# Fitting a helical minibinder to a DUF2787 protein

The starting design was a 63-residue minibinder that laid its second and third helices against a DUF2787 domain-containing protein from Enterobacterales. All structures and changes in binding described here came from computation, not experiment.

Target sequence: MNIIRQEGLSMPVSQELINIILAELSKKPPVKPNIRAVTLLFKDINYSAENGGFHPVEIRLITRNDEWYFDYITDFKYMGADPELEKEIDISWSQRYVFLSYAGDLPPGEGRDIFALWQRNFVHYHFLNIYTLTVMWES

Starting binder: MKISPELEERLKEALRKAKEEGNDADVLRGYLKKFLVEVQKEGDEEAYDQAIEASVEVEKNFQ

On the binder's helix 2, Lys33, Leu36 and Val37 gathered around Phe54, an aromatic residue in a target loop. On helix 3, Ile52 and Val56 covered a helical patch made of the target's His124, Tyr125, Phe127 and Leu128. Salt bridges and hydrogen bonds accompanied this packing.

Each step mutated the parent, meaning the best binder so far, and was judged against it.

## Helix 2 and the target's loops

The first step, Lys33 to Arg, was predicted to boost binding. Arginine kept lysine's salt bridge to the target's Asp44 and its packing on Phe54, while also reaching Asn46. Its broad guanidinium group may have covered the loop better. This variant became the parent.

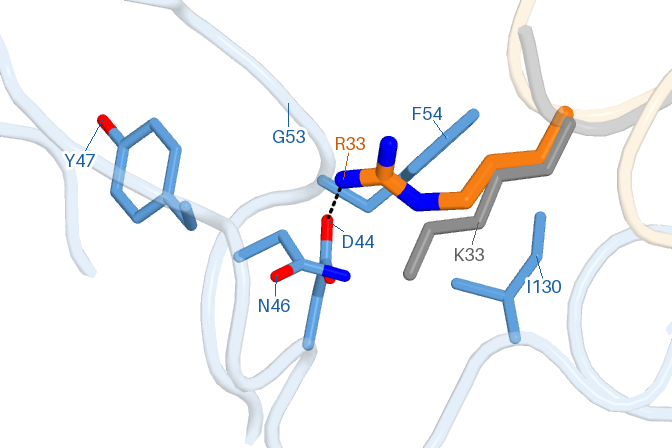
Lys33 to Arg near the target's Asp44, Asn46 and Phe54, with the old side chain gray, the new one orange and target residues blue. In every panel, a dashed line is a polar contact in that particular model; some don't hold up in repeat predictions, and the text doesn't count them.

With Val37 to Ala, predicted affinity decreased sharply. Valine had rested against the target's Phe54, and the alanine variant could not be placed with confidence. A lone methyl group probably left too little surface to meet the ring.

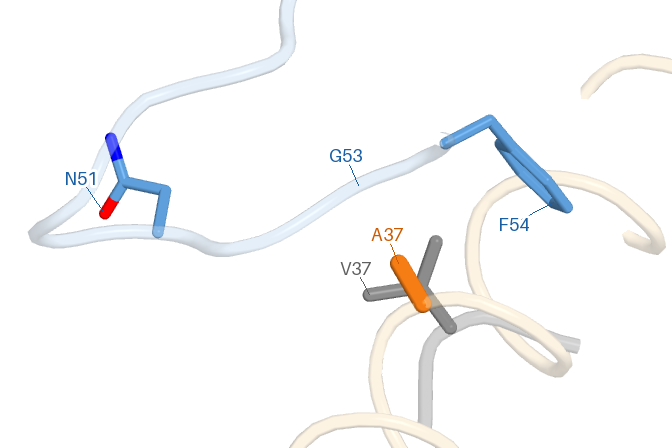
Val37 to Ala beside the target's Asn51, Gly53 and Phe54.

Arg29 to Lys, together with Val37 to Ala, came out far behind in the prediction. Arg29 had lain against the target's Leu128 and Asn129, but no dependable binding geometry emerged for the variant. Since Ala37 alone had done similar damage, this said little about lysine.

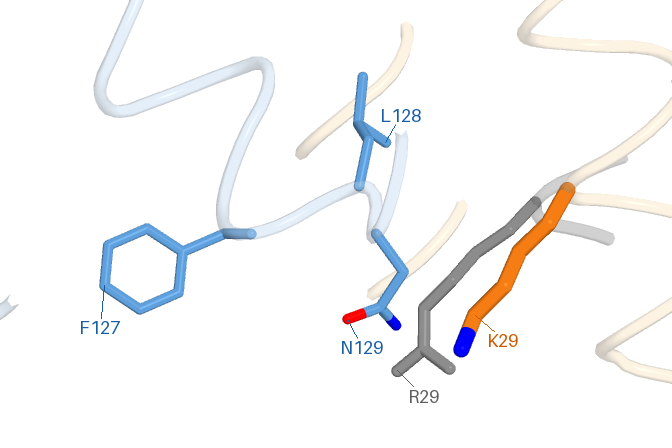
Arg29 to Lys near the target's Phe127, Leu128 and Asn129.

Pairing Val37 to Ala with Lys41 to Arg was also predicted to weaken binding greatly. Lys41 had hydrogen-bonded to the backbone of the target's Asn51. Arginine can donate such bonds too, but it did not offset the shortened residue 37, and the docking stayed uncertain.

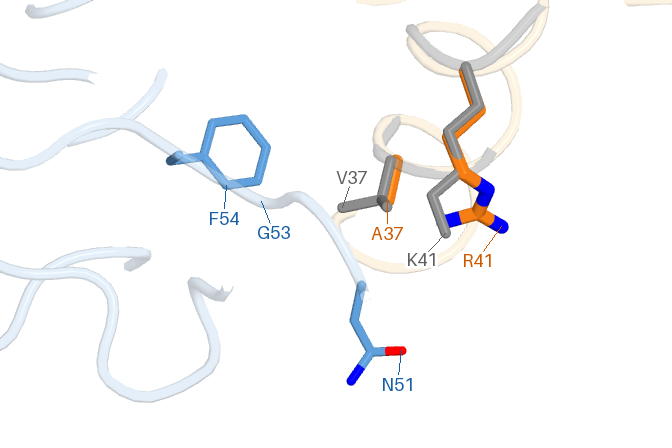
Val37 to Ala and Lys41 to Arg, overlaid on the parent's pose by the target's Asn51 and Phe54.

Asp26 to Asn was expected to give a weaker binder. Both side chains only grazed the target's Asn129, although the binder's Arg33 lost its contact with the target's Asn46. Removing a negative charge may have mattered, but the contacts offered no clear explanation.

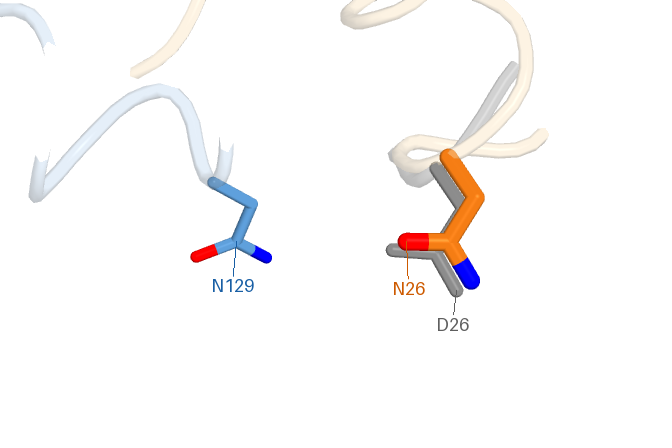
Asp26 to Asn beside the target's Asn129.

Predicted affinity fell steeply when Arg33 to His was combined with Leu36 to Val, and no reliable pose remained. Both original residues had touched the target's Phe54. Histidine, shorter and mostly neutral, was probably a poor partner for the target's Asp44, and valine had less reach than leucine. Either could have been responsible.

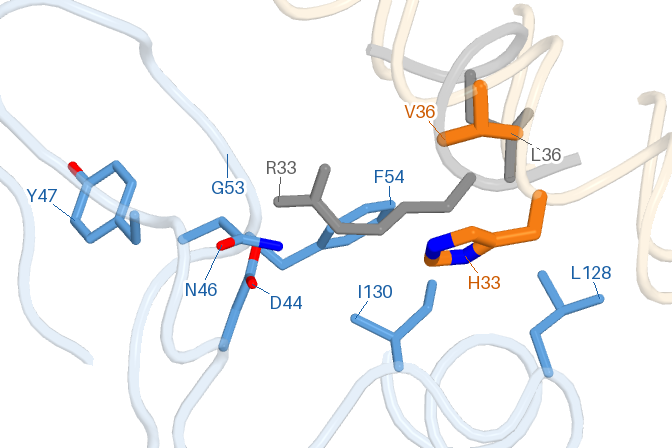
Arg33 to His and Leu36 to Val among the target's Asp44, Phe54, Leu128 and Ile130.

Arg33 to His with Gln40 to His was predicted to diminish binding severely, again leaving the placement unclear. Gln40 had merely brushed the target's Gly53, so losing arginine's salt bridge seemed the likelier cause, though neither mutation was tested alone.

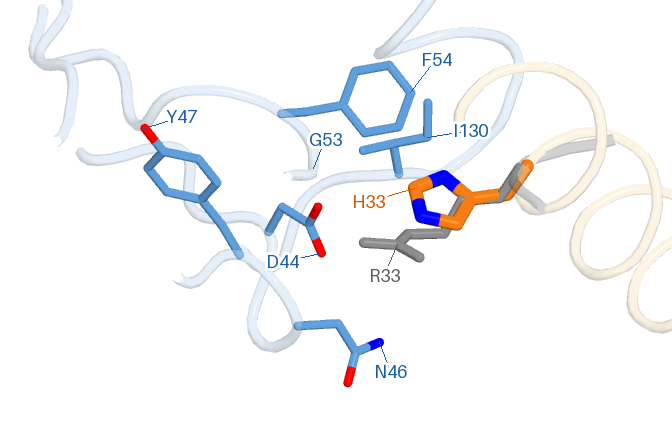
Arg33 to His, overlaid on the parent's pose near the target's Asp44, Asn46 and Phe54.

## Helix 3 and the target's helical patch

The next step, Arg29 to Ile plus Asp49 to Glu, finished far behind the parent in the prediction. The longer glutamate turned glancing contacts into packing on the target's Leu117, a salt bridge with Arg120 and a hydrogen bond to Asn121. However, Ile29 hardly reached the target's Leu128 and Asn129, and Val37 came away from the target's Phe54. The losses along helix 2 apparently outweighed the gains on helix 3.

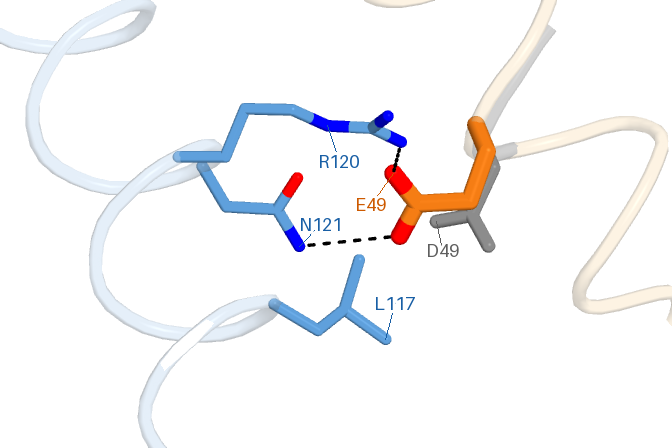
Asp49 to Glu facing the target's Leu117, Arg120 and Asn121.

Ile52 to Ala was expected to make a much weaker binder. Isoleucine had nestled against the target's His124 and Tyr125, whereas the alanine variant had no convincing fit. Those rings likely needed a substantial nonpolar partner.

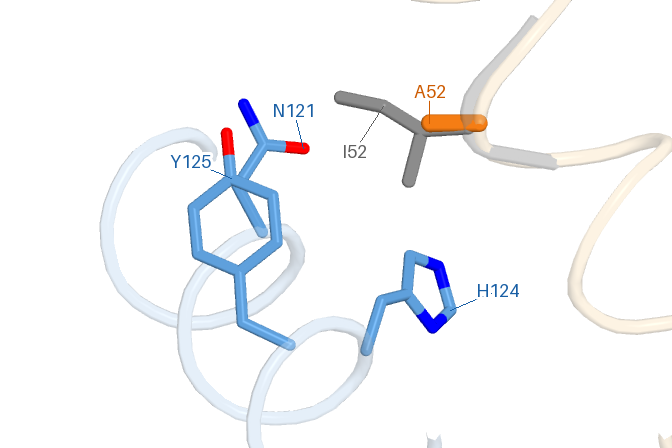
Ile52 to Ala, overlaid on the parent's pose by the target's Asn121, His124 and Tyr125.

Changing Tyr48 to Leu decreased predicted affinity. Tyrosine had hydrogen-bonded to the target's Tyr125, while leucine, shorter and lacking a hydroxyl, made no lasting contact. New packing between the binder's Ile52 and the target's Asn121 evidently did not compensate.

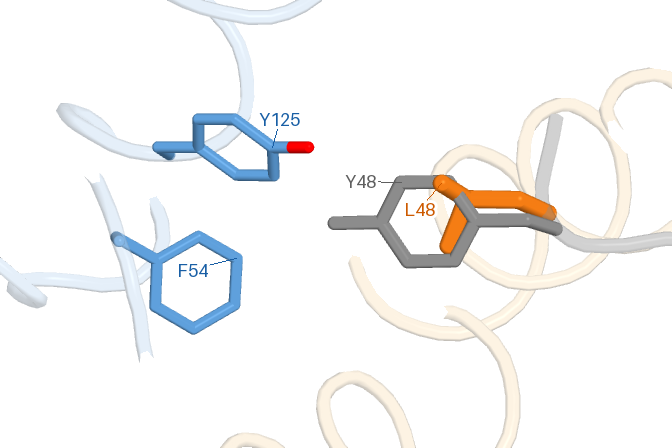
Tyr48 to Leu near the target's Phe54 and Tyr125.

## Around the target's Phe54 and Asn51

Leu36 to Lys was predicted to weaken binding drastically. Leucine had sat against the target's Phe54, and with lysine the binder found no trustworthy position. Burying a charge in this oily spot was probably costly.

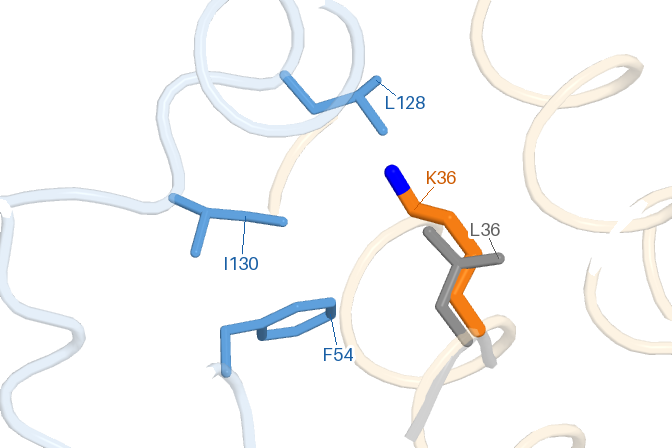
Leu36 to Lys, overlaid on the parent's pose among the target's Phe54, Leu128 and Ile130.

Arg29 to His with Leu36 to Phe brought a large drop in predicted affinity, and the arrangement of the complex became uncertain. Phenylalanine might have crowded the target's Phe54, or histidine might have fitted poorly where arginine had met the target's Leu128 and Asn129.

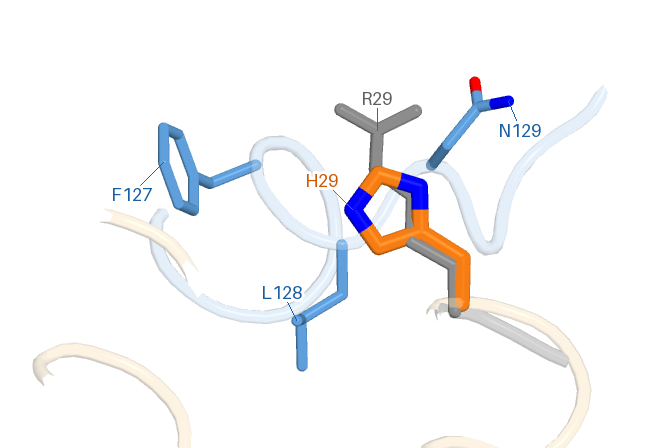
Arg29 to His, overlaid on the parent's pose beside the target's Phe127, Leu128 and Asn129.

Val37 to Ala alongside Gln40 to Gly was expected to yield a far weaker binder. Like the other Ala37 variants, it lacked a well-defined pose. Glycine could have loosened the helix, but trimming the contact with the target's Phe54 was explanation enough.

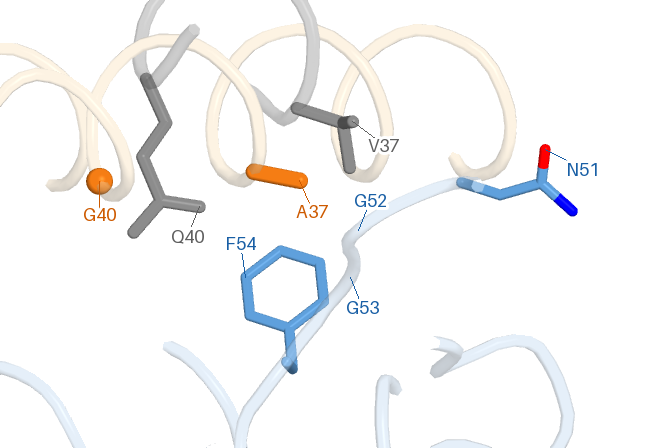
Val37 to Ala and Gln40 to Gly along the target's loop from Asn51 to Phe54.

Lys41 to Asn with Glu53 to Asn left predicted binding essentially unchanged, and the parent was retained. The hydrogen bond to the target's Asn51 backbone disappeared, as did the salt bridge to its Arg120 and the contact between Arg33 and the target's Asn46. The new asparagines only skimmed the target's Asn51 and His124. The lost links may have contributed little because water competed for the same groups.

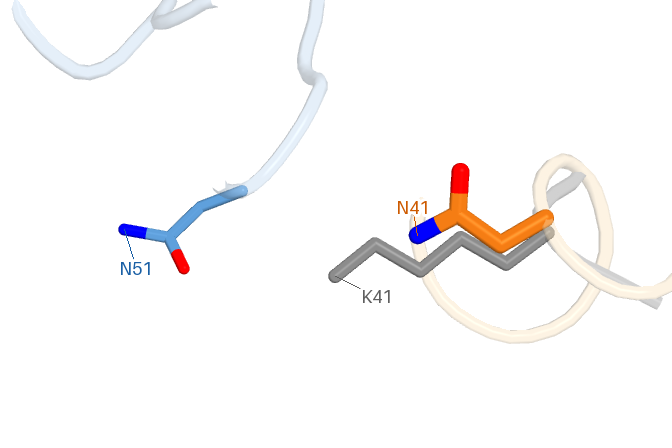
Lys41 to Asn beside the target's Asn51.

Combining Arg33 to Glu with Val37 to Phe was predicted to diminish binding heavily. The binder adopted a different pose, with Phe37 against the target's Phe54, Tyr125 and Leu128, and Glu33 faintly touching its Arg120 and Asn121. The salt bridge to the target's Asp44 was gone. Charge repulsion, the added bulk or both may have driven the shift.

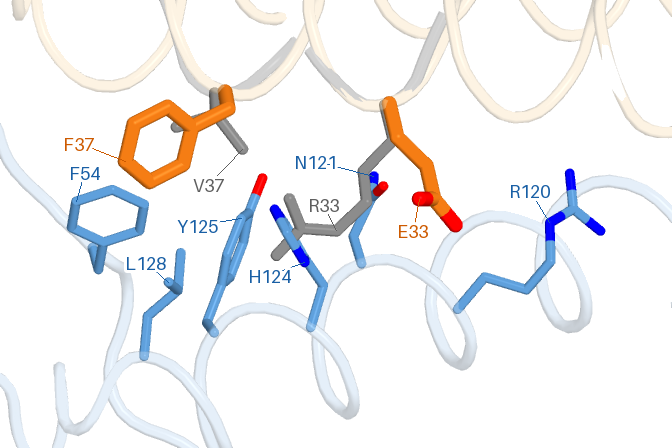
Arg33 to Glu and Val37 to Phe near the target's Phe54, Arg120 and Tyr125, with the parent laid onto the new pose.

## Along the target's Phe127 to Ile130

Arg29 to Lys together with Asp49 to Gln came out far ahead in the prediction, and both were carried forward. Lys29 preserved the packing on the target's Leu128 and Asn129, while Gln49, like the aspartate, only grazed its Leu117, Arg120 and Asn121. The binder's Arg33 newly reached the target's Ile130. These modest differences did not explain so large a gain, and neither mutation could be credited alone.

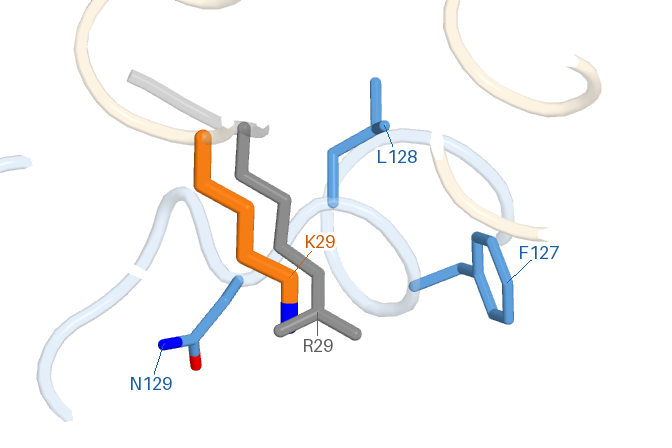
Arg29 to Lys beside the target's Phe127, Leu128 and Asn129.

On that parent, Arg33 to Lys plus Glu59 to Ala was predicted to strengthen binding, and both were kept. Lys33 gave up the target's Asn46 but held the Asp44 salt bridge and the packing on Phe54 and Ile130. Ala59 stayed against the target's Phe127 while losing Leu128. The binder's Asp26 and Glu53 gained hydrogen bonds to the target's Asn129 and His124, respectively. Arginine had beaten lysine earlier, so the benefit may have come from removing a charge beside nonpolar residues, or from the changed surroundings of position 33.

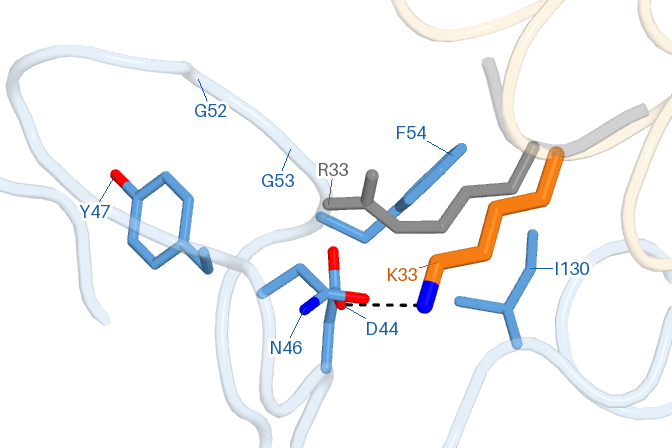
Arg33 to Lys among the target's Asp44, Asn46, Phe54 and Ile130.

## What the target wants

That variant was the best overall, with a confidently modelled interface and much higher predicted affinity than the start. Its net changes were Arg29 to Lys, Asp49 to Gln and Glu59 to Ala. In its model, Lys29 hydrogen-bonded to the backbone of the target's Phe127, and Gln49 to the target's Asn121.

Final binder: MKISPELEERLKEALRKAKEEGNDADVLKGYLKKFLVEVQKEGDEEAYQQAIEASVEVAKNFQ

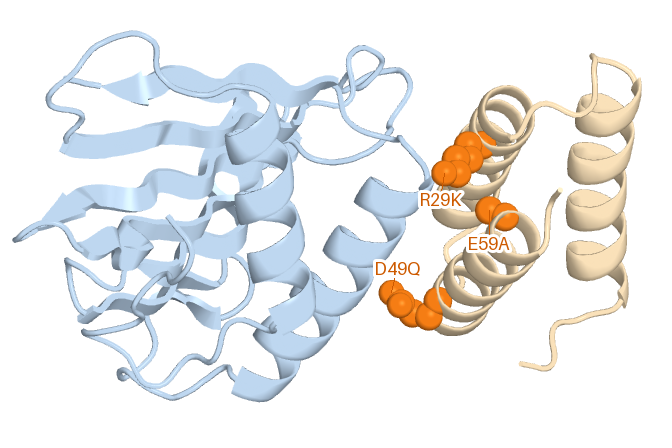
The final complex, with the target pale blue, the binder pale orange and side chains that differ from the start as orange spheres.

The predictions favored a core of medium-sized aliphatic side chains: the binder's Leu36 and Val37 on the target's Phe54, and Ile52 on its His124 and Tyr125. Val56 extended that packing, though it was never varied. Position 33 suited a long, positive side chain, lysine or arginine, able to reach the target's Asp44.

Around this core, the predictions preferred the binder's Tyr48 for its bond to the target's Tyr125, and aspartate over asparagine at position 26. Lys29, Gln49 and Ala59 were favored in combination, while the polar links from positions 41 and 53 appeared dispensable.

The predictions argued most clearly against shrinking binder positions 37 or 52 to alanine, or putting lysine at 36. Variants with histidine or glutamate at 33, isoleucine or histidine at 29, or phenylalanine at 36 or 37 also fared badly, though each carried a second mutation.